# Substitutions in a nanobody against a Flavobacteriaceae four helix bundle protein

The target is a four helix bundle protein from Flavobacteriaceae: MRRHNFKKLQIWQEAMVLIDENYLLTSKLPDYEKYGLRTQMNRCSVSIASNISEGSSKGTDRHFLKYLDDSLGSAFEWETQLNVCHRQNFIEEELFLKLEDQVKKVQCKISNFMDSLDPDK

The starting nanobody, numbered sequentially along its chain: QVQLVESGGGLVQPGGRLRLSCAASGFTDPIDAMQWYRQSPGTERELVAAIEMEDDETDYGDSVKGRFTISRDNAKTTVYLEMNSLKPEDTATYYCSAMDSVIRYWGRGTQVTVSS

A model of the two together, with the target as the first chain:
């Protein structure tokens, strides 16, 4: 059953922008992180958006909320990975502050959308 | 301030018909989709019908398919649910829902009771 076109949701659109920023960042990581942070952050950033779209296909809001919770978890995981990049001096301070603010906004918007799906909360 | 106001509920005999209305107001962003949900005591709220406002594409829950029809007015601010061949199992509170690009909004609901 069709619920809503997920591409119209701001949470999906902003997650896609974050993926673009992630790939720009991870392409510049040291070669010794090719199979470490680069691979992990690429998968994690994609998971933020893919969980939104997959959840939108589910037959119930309960199932949708489960995938949205996974998306939110991926956004927190990615923030941790971004902080590791910062602590290892893989990212400049200005870009770090920008991306940390960006992922925090995505987290808040996902959480707000999740709350709106459950009218009893 | 966003409001969704349902009307048209009531008591009807099995096999009867009702028309529910939902008037939307106070939206600053475009409404992308509107839905009808229903809930009986002790159950989860279930999707009954949905309409996408851009192209009028519709969808229905399996238990109401062929009996219920969702539609809207030309101004895209009121959505309707035509309920035909009503059964006792259709007894529920019916809720209007609307989604913009940010969140989902809910109405307060209107009671439909199908009983002899």

All structures and effects on binding described here are computed predictions, not measurements.

## V102L + I103T

What happens when two neighbours in the binder's CDR3 change through V102L + I103T? Predicted affinity decreases sharply, and the starting design remains the parent, the design on which the next step builds. Binder I103 rests against target N112 and S116, while V102 only grazes target Q10, N112 and F113. The variant cannot be placed reliably. The smaller, polar threonine may give up useful packing, or leucine may fit poorly, but their effects cannot be separated.

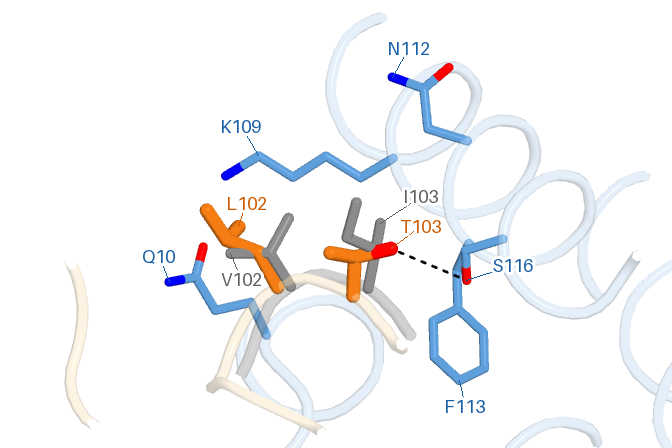
V102L + I103T near target Q10, N112, F113 and S116, with old side chains in gray, new ones in orange and target residues in blue. In every panel, a dashed line is a polar contact in that particular model; only those that persist from model to model count as bonds in the text.

## D59F + S101N

How does the binder respond to D59F in CDR2 with S101N in CDR3? The pair is predicted to impair binding severely and is dropped. In the parent, D59 lies against target M1 and hydrogen bonds to the backbone of target R2. Binder S101 pairs backbone to backbone with target Q10 and makes a further hydrogen bond to it. Phenylalanine cannot reproduce aspartate's hydrogen bonding, but without a dependable model of the complex, either substitution could be responsible.

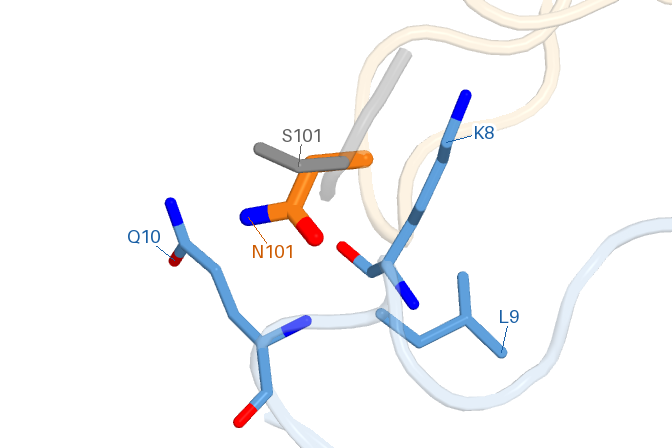
S101N laid onto the parent's pose, beside target K8, L9 and Q10.

## D32E

Does lengthening an acid in CDR1 with D32E matter? Predicted affinity stays about the same, so the parent keeps D32. Both side chains lie against target K8, and glutamate also forms a salt bridge with it. The added attraction may be offset by the cost of stripping water from the charges and ordering a longer side chain.

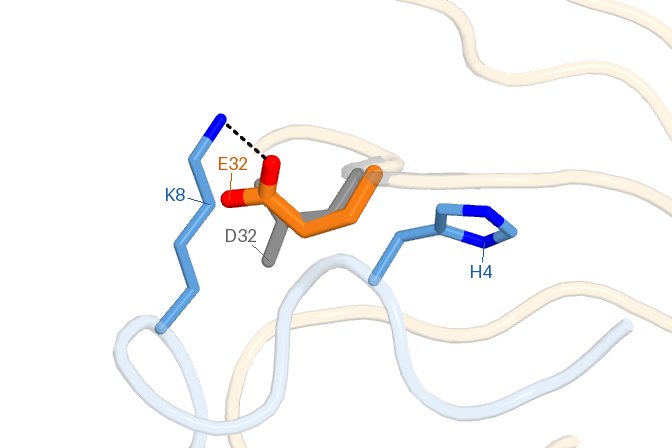
D32E with target H4 and K8.

## E52D + V102S

What comes of E52D in CDR2 together with V102S in CDR3? Predicted binding is essentially unchanged, and neither is kept. The shorter acid at binder position 52 preserves both the packing and the salt bridge with target R2. Serine trades valine's glancing contacts for a hydrogen bond to target Q10, and binder S101 now rests against Q10 too. The pair seems to exchange contacts of similar worth.

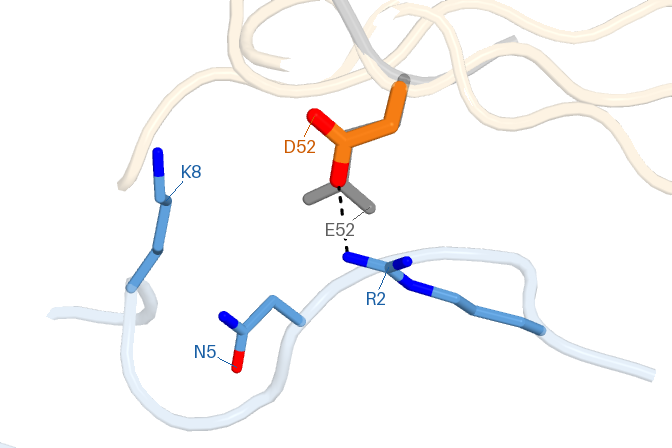
E52D with target R2, N5 and K8.

## R104Y

What if R104Y puts an aromatic ring in place of a charge in CDR3? The substitution is predicted to improve binding, and the variant becomes the parent. Binder R104 forms a salt bridge with target D61, touches target L117 and hydrogen bonds through its backbone to target S116. Tyrosine loses the salt bridge but keeps the backbone bond, and it lies across target F113, S116 and L117.

The ring probably suits this largely nonpolar helical patch better than a flexible, charged chain does. Target D61 also finds a new partner in the binder's framework residue Y37, which touches it and hydrogen bonds to it. Meanwhile, binder I103 loses its contact with target N112.

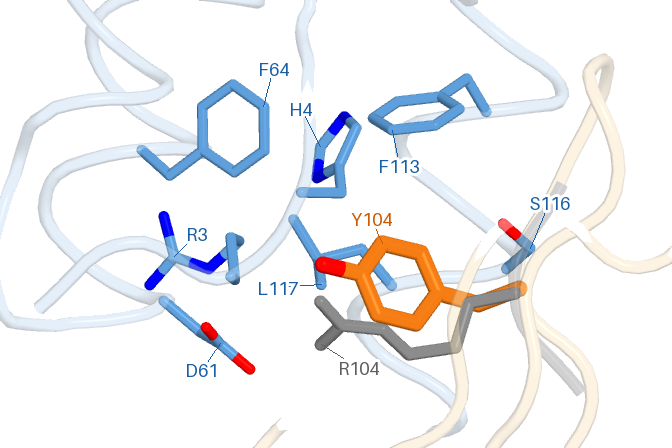
R104Y among target H4, D61, F64, F113, S116 and L117.

## S101Y

How does a much larger CDR3 side chain, introduced by S101Y, fare? Predicted affinity hardly moves, and S101 stays. Tyrosine retains the backbone pairing with target Q10 and leans on target K8, while binder D32 loses its own contact with K8. Binder E57 regains a salt bridge with target R2 seen in the starting design. There appears to be room for a ring, but it may simply replace one partner of K8 with another.

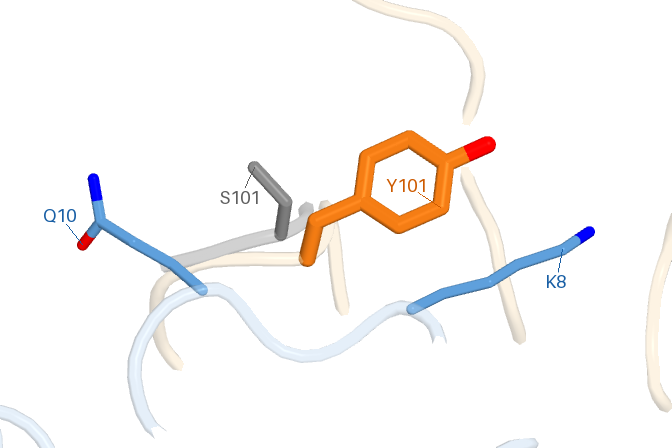
S101Y with target K8 and Q10.

## M99L

What does M99L, an exchange of nonpolar residues in CDR3, do? Predicted affinity increases, and L99 joins Y104 in the parent. Methionine contacts target H4 and F113, whereas leucine contacts target H4 and L9. Binder D59 also gains packing against target R2. The branched, less flexible leucine may be a closer fit for the target's N-terminal segment.

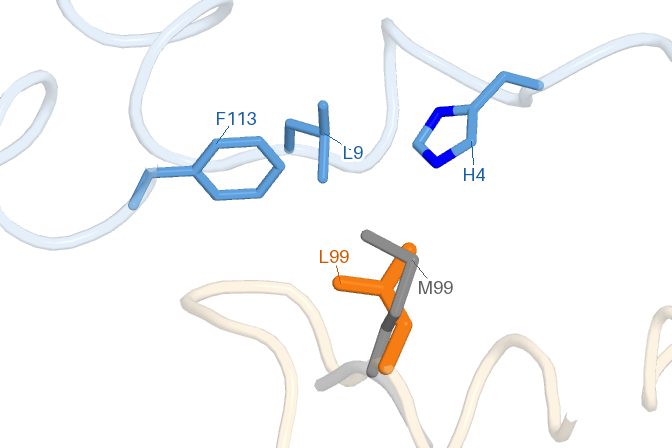
M99L with target H4, L9 and F113.

## Y104G

What follows when Y104G removes a CDR3 side chain altogether? A large decrease in affinity is predicted, so the parent stands. In this parent, Y104 hydrogen bonds to target H4, in addition to covering target F113, S116 and L117 and making its backbone bond to S116. The glycine variant has no trustworthy placement. Losing the ring and its hydroxyl is the likely cause, perhaps aggravated by a looser loop.

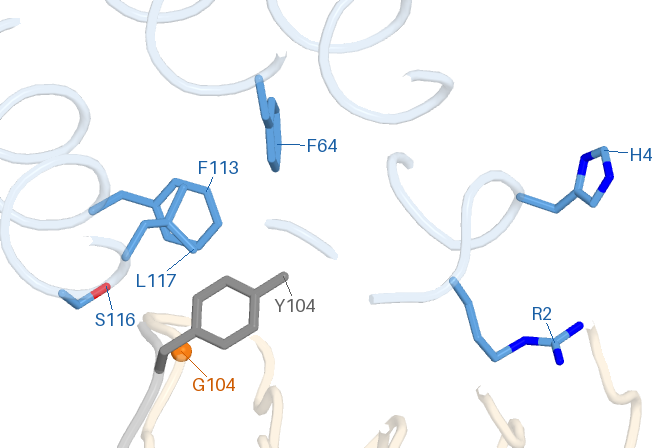
Y104G with target H4, F64, F113, S116 and L117.

## D32E + L99Y

How do D32E in CDR1 and L99Y in CDR3 behave together? They are predicted to impair binding and are not carried forward. Binder E32 still rests on target K8. Y99 keeps leucine's contacts with target H4 and L9 and adds a hydrogen bond to the backbone of target N5, but binder D59 no longer lies against target R2. Since D32E alone is neutral in an earlier parent, suspicion falls on the bulk of tyrosine, although this step does not isolate it.

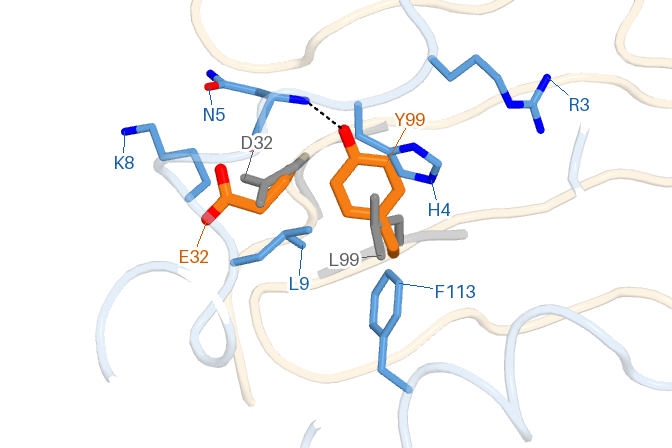
D32E + L99Y with target H4, N5, K8, L9 and F113.

## Y104R

What happens if Y104R restores the original CDR3 arginine, now alongside L99? Predicted affinity falls steeply, and tyrosine is retained. The substitution removes the ring that covers target F113, S116 and L117, and no reliable complex emerges. Arginine does have a defined place in the starting design, which carries M99, so the effect of position 104 may depend on what occupies position 99.

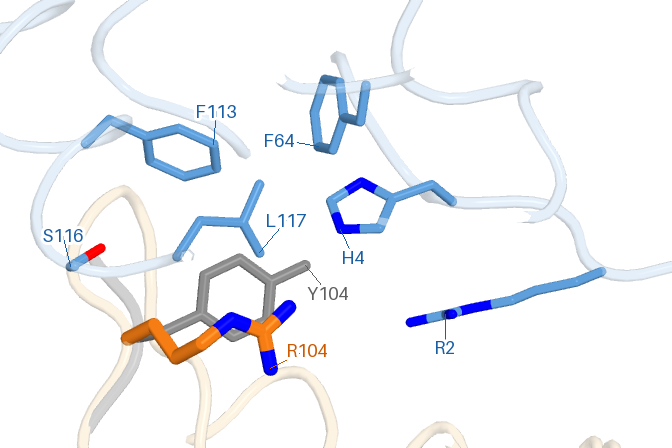
Y104R laid onto the parent's pose, near target H4, F113, S116 and L117.

## V102A

Does trimming a CDR3 side chain with V102A make a difference? It is predicted to impair binding greatly, and the parent is unchanged. Binder V102 sits against target Q10 in this parent, while the alanine variant cannot be positioned with confidence. Size alone is an unlikely explanation, because serine is tolerated in the earlier E52D + V102S step. Alanine may offer Q10 neither valine's packing nor serine's hydrogen bond.

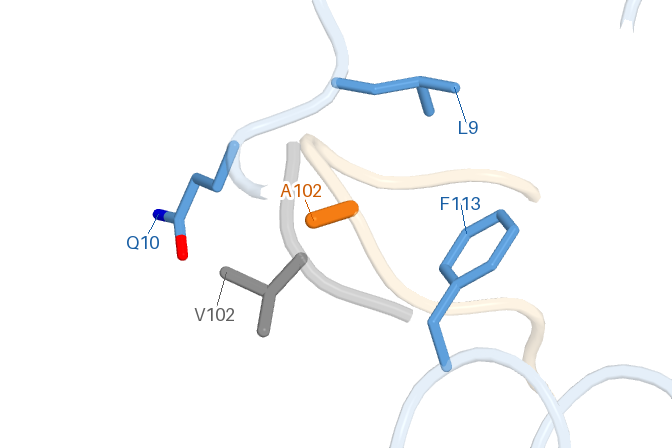
V102A with target L9, Q10 and F113.

## Y104N

What does a small amide bring to CDR3 in Y104N? Predicted affinity decreases markedly, so Y104 stays. Asparagine keeps the backbone bond to target S116 and still touches S116 and L117, but it loses both the contact with target F113 and the hydrogen bond to target H4. Binder L99 picks up F113 and binder Y37 hydrogen bonds to target R2, while binder D59 loses its packing against R2. These adjustments apparently cannot replace the reach of the ring.

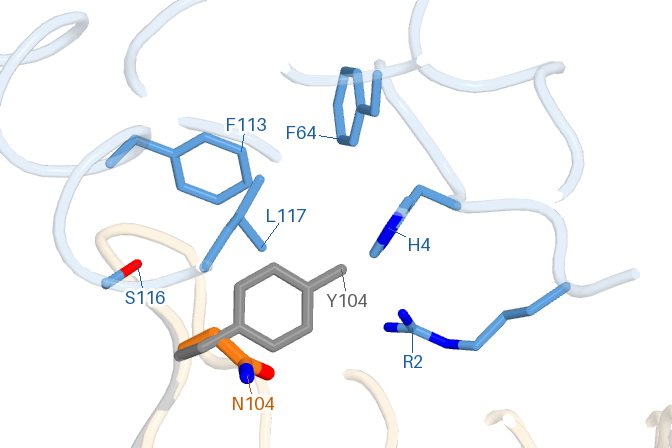
Y104N with target R2, H4, F113, S116 and L117.

## S101G

How does the design respond to glycine in CDR3 through S101G? The prediction is a severe impairment of binding, and the substitution is discarded. The parent's S101 holds target Q10 by a bond between their backbones. Glycine could in principle do the same, yet the variant finds no dependable binding position. Its flexibility may make the required loop shape harder to maintain.

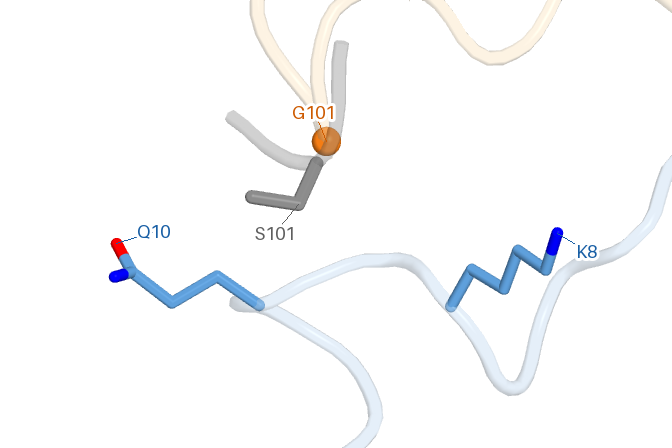
S101G laid onto the parent's pose, beside target K8 and Q10.

## D100E

What is the effect of D100E, which lengthens a CDR3 acid? Predicted affinity drops sharply, and the parent keeps D100. This aspartate only brushes target L9, and the variant's placement is uncertain, so the contacts do not explain the result. One possibility is that the shorter acid supports the shape of CDR3 itself.

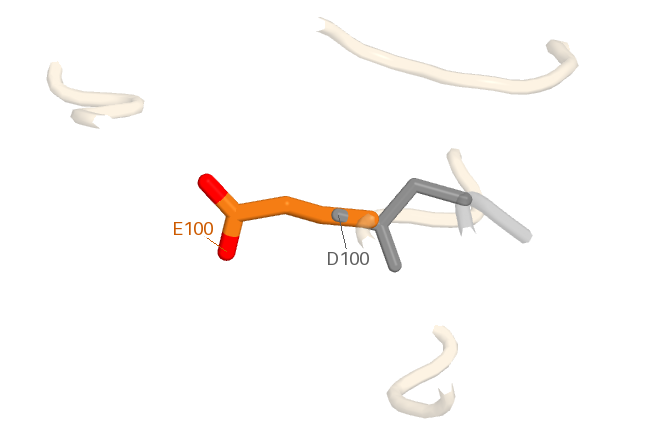
D100E, with no target residue close enough to be drawn.

## S101D

What if S101D adds a negative charge to CDR3? It is predicted to impair binding strongly and is set aside. No convincing complex is modelled, leaving the fate of the backbone bond to target Q10 unknown. Tyrosine is tolerated here in an earlier parent, so bulk is probably not the difficulty. A charge next to binder D100 may instead disturb the loop, despite the positive target K8 nearby.

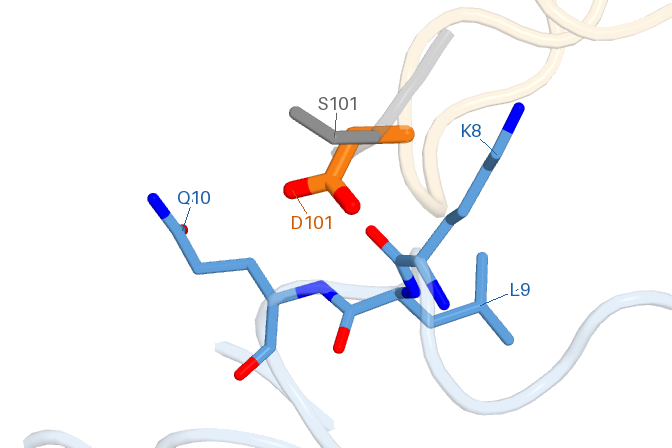
S101D laid onto the parent's pose, beside target K8, L9 and Q10.

## Q35T + S101T

Where do Q35T in CDR1 and S101T in CDR3 lead? Predicted affinity decreases greatly, and neither is adopted. Binder T101 keeps the backbone pairing with target Q10 and has a further hydrogen bond to it. T35 lacks glutamine's faint contact with target R2, and binder D59 loses its packing there too. These modest changes do not readily explain so large an effect, and neither threonine can be singled out.

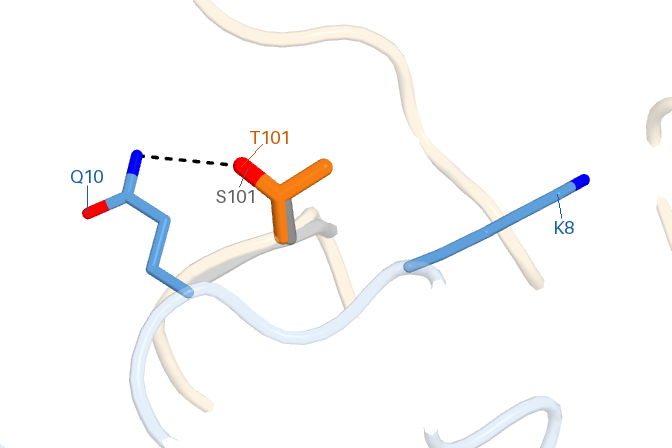
S101T with target K8 and Q10.

## A50P + V102T

What results from A50P in CDR2 combined with V102T in CDR3? The pair is predicted to improve binding greatly, and both enter the parent. Binder A50 has no consistent contact with the target, whereas proline rests against target R3. In the binder's framework, Y37 gains a hydrogen bond to R3, and L47 gains packing against target M1 and R3. Threonine, similar in shape to valine, preserves the contact with target Q10.

The new contacts cluster around target R3, which suggests that the target's N-terminus is better enclosed. Neither substitution is tested alone, however, so the credit belongs to the pair.

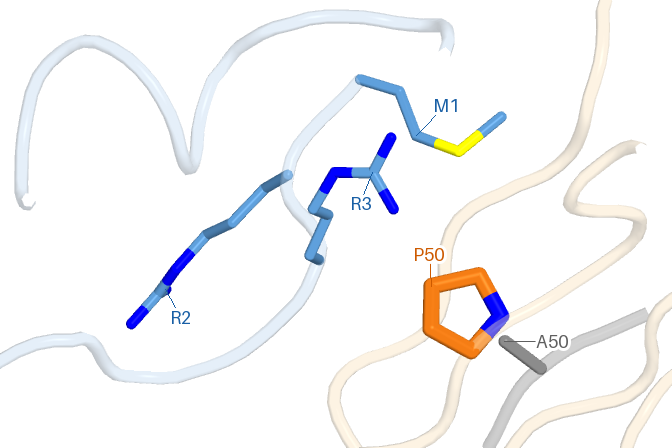
A50P with target M1, R2 and R3.

## Y104H

How does the smaller ring of Y104H serve in CDR3? Predicted affinity decreases, and the parent keeps tyrosine. Histidine still covers target F113, S116 and L117 and retains the backbone bond to S116, but it lacks the hydrogen bond to target H4. That residue instead meets binder D32, A33 and E52. Binder D32 loses target K8, while binder Y37 and P50 lose target R3. Tyrosine's longer reach may therefore help to arrange the target's N-terminal segment.

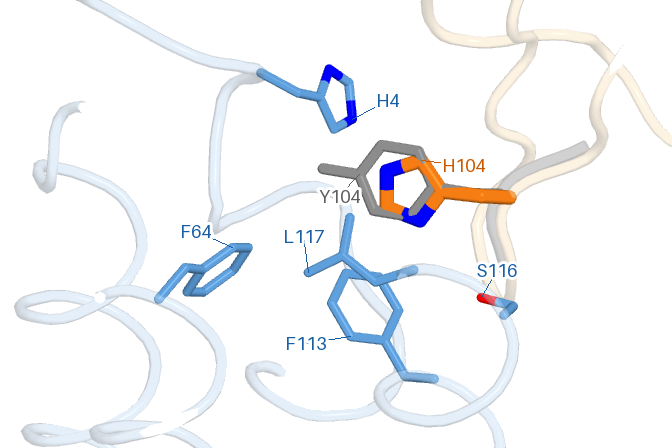
Y104H with target H4, F64, F113, S116 and L117.

## A50P + M99L + V102T + R104Y

The best design overall carries A50P + M99L + V102T + R104Y. Its predicted affinity is far higher than that of the starting nanobody, and its interface is modelled with confidence.

Its sequence is: QVQLVESGGGLVQPGGRLRLSCAASGFTDPIDAMQWYRQSPGTERELVAPIEMEDDETDYGDSVKGRFTISRDNAKTTVYLEMNSLKPEDTATYYCSALDSTIYYWGRGTQVTVSS

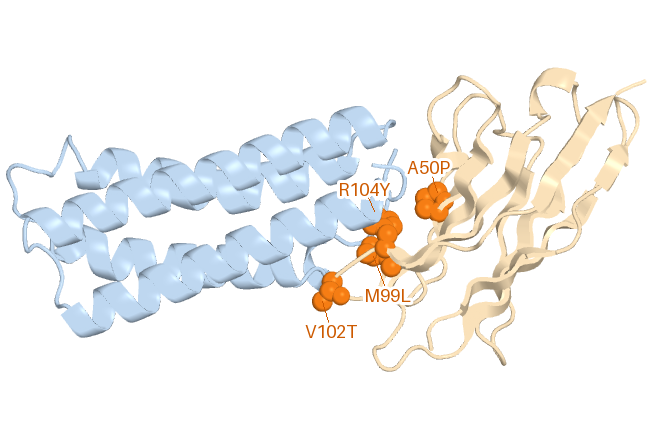
The whole final complex, with the target in pale blue, the binder in pale orange and the side chains that differ from the start as orange spheres.

## What this target wants from a binder

The predictions favor a binder that holds both the target's N-terminal segment and its helical patch at F113, S116 and L117. Tyrosine at binder position 104 links them, laying its ring on the patch and hydrogen bonding to target H4. Binder I103 and W106 extend the contact along target S116, L117 and P119, while leucine at binder position 99 supplies compact, nonpolar packing against target H4 and L9.

At target Q10, the models favor backbone pairing from binder S101, with a residue at 102 that can pack or hydrogen bond. Threonine there does best in combination with P50, which joins binder Y37 and L47 around target R3. Acidic binder residues complement the target's basic surface: E44 meets R62, E54 meets K8 and E57 meets R2, whose backbone also bonds to binder D59.

The predictions argue against glycine, asparagine, arginine or histidine at binder position 104, glycine or aspartate at 101, alanine at 102 and glutamate at 100. V102L + I103T, D59F + S101N, D32E + L99Y and Q35T + S101T are disfavored as pairs. An extra salt bridge or hydrogen bond does not by itself ensure higher predicted affinity, which here seems to depend more on close packing and an undisturbed CDR3.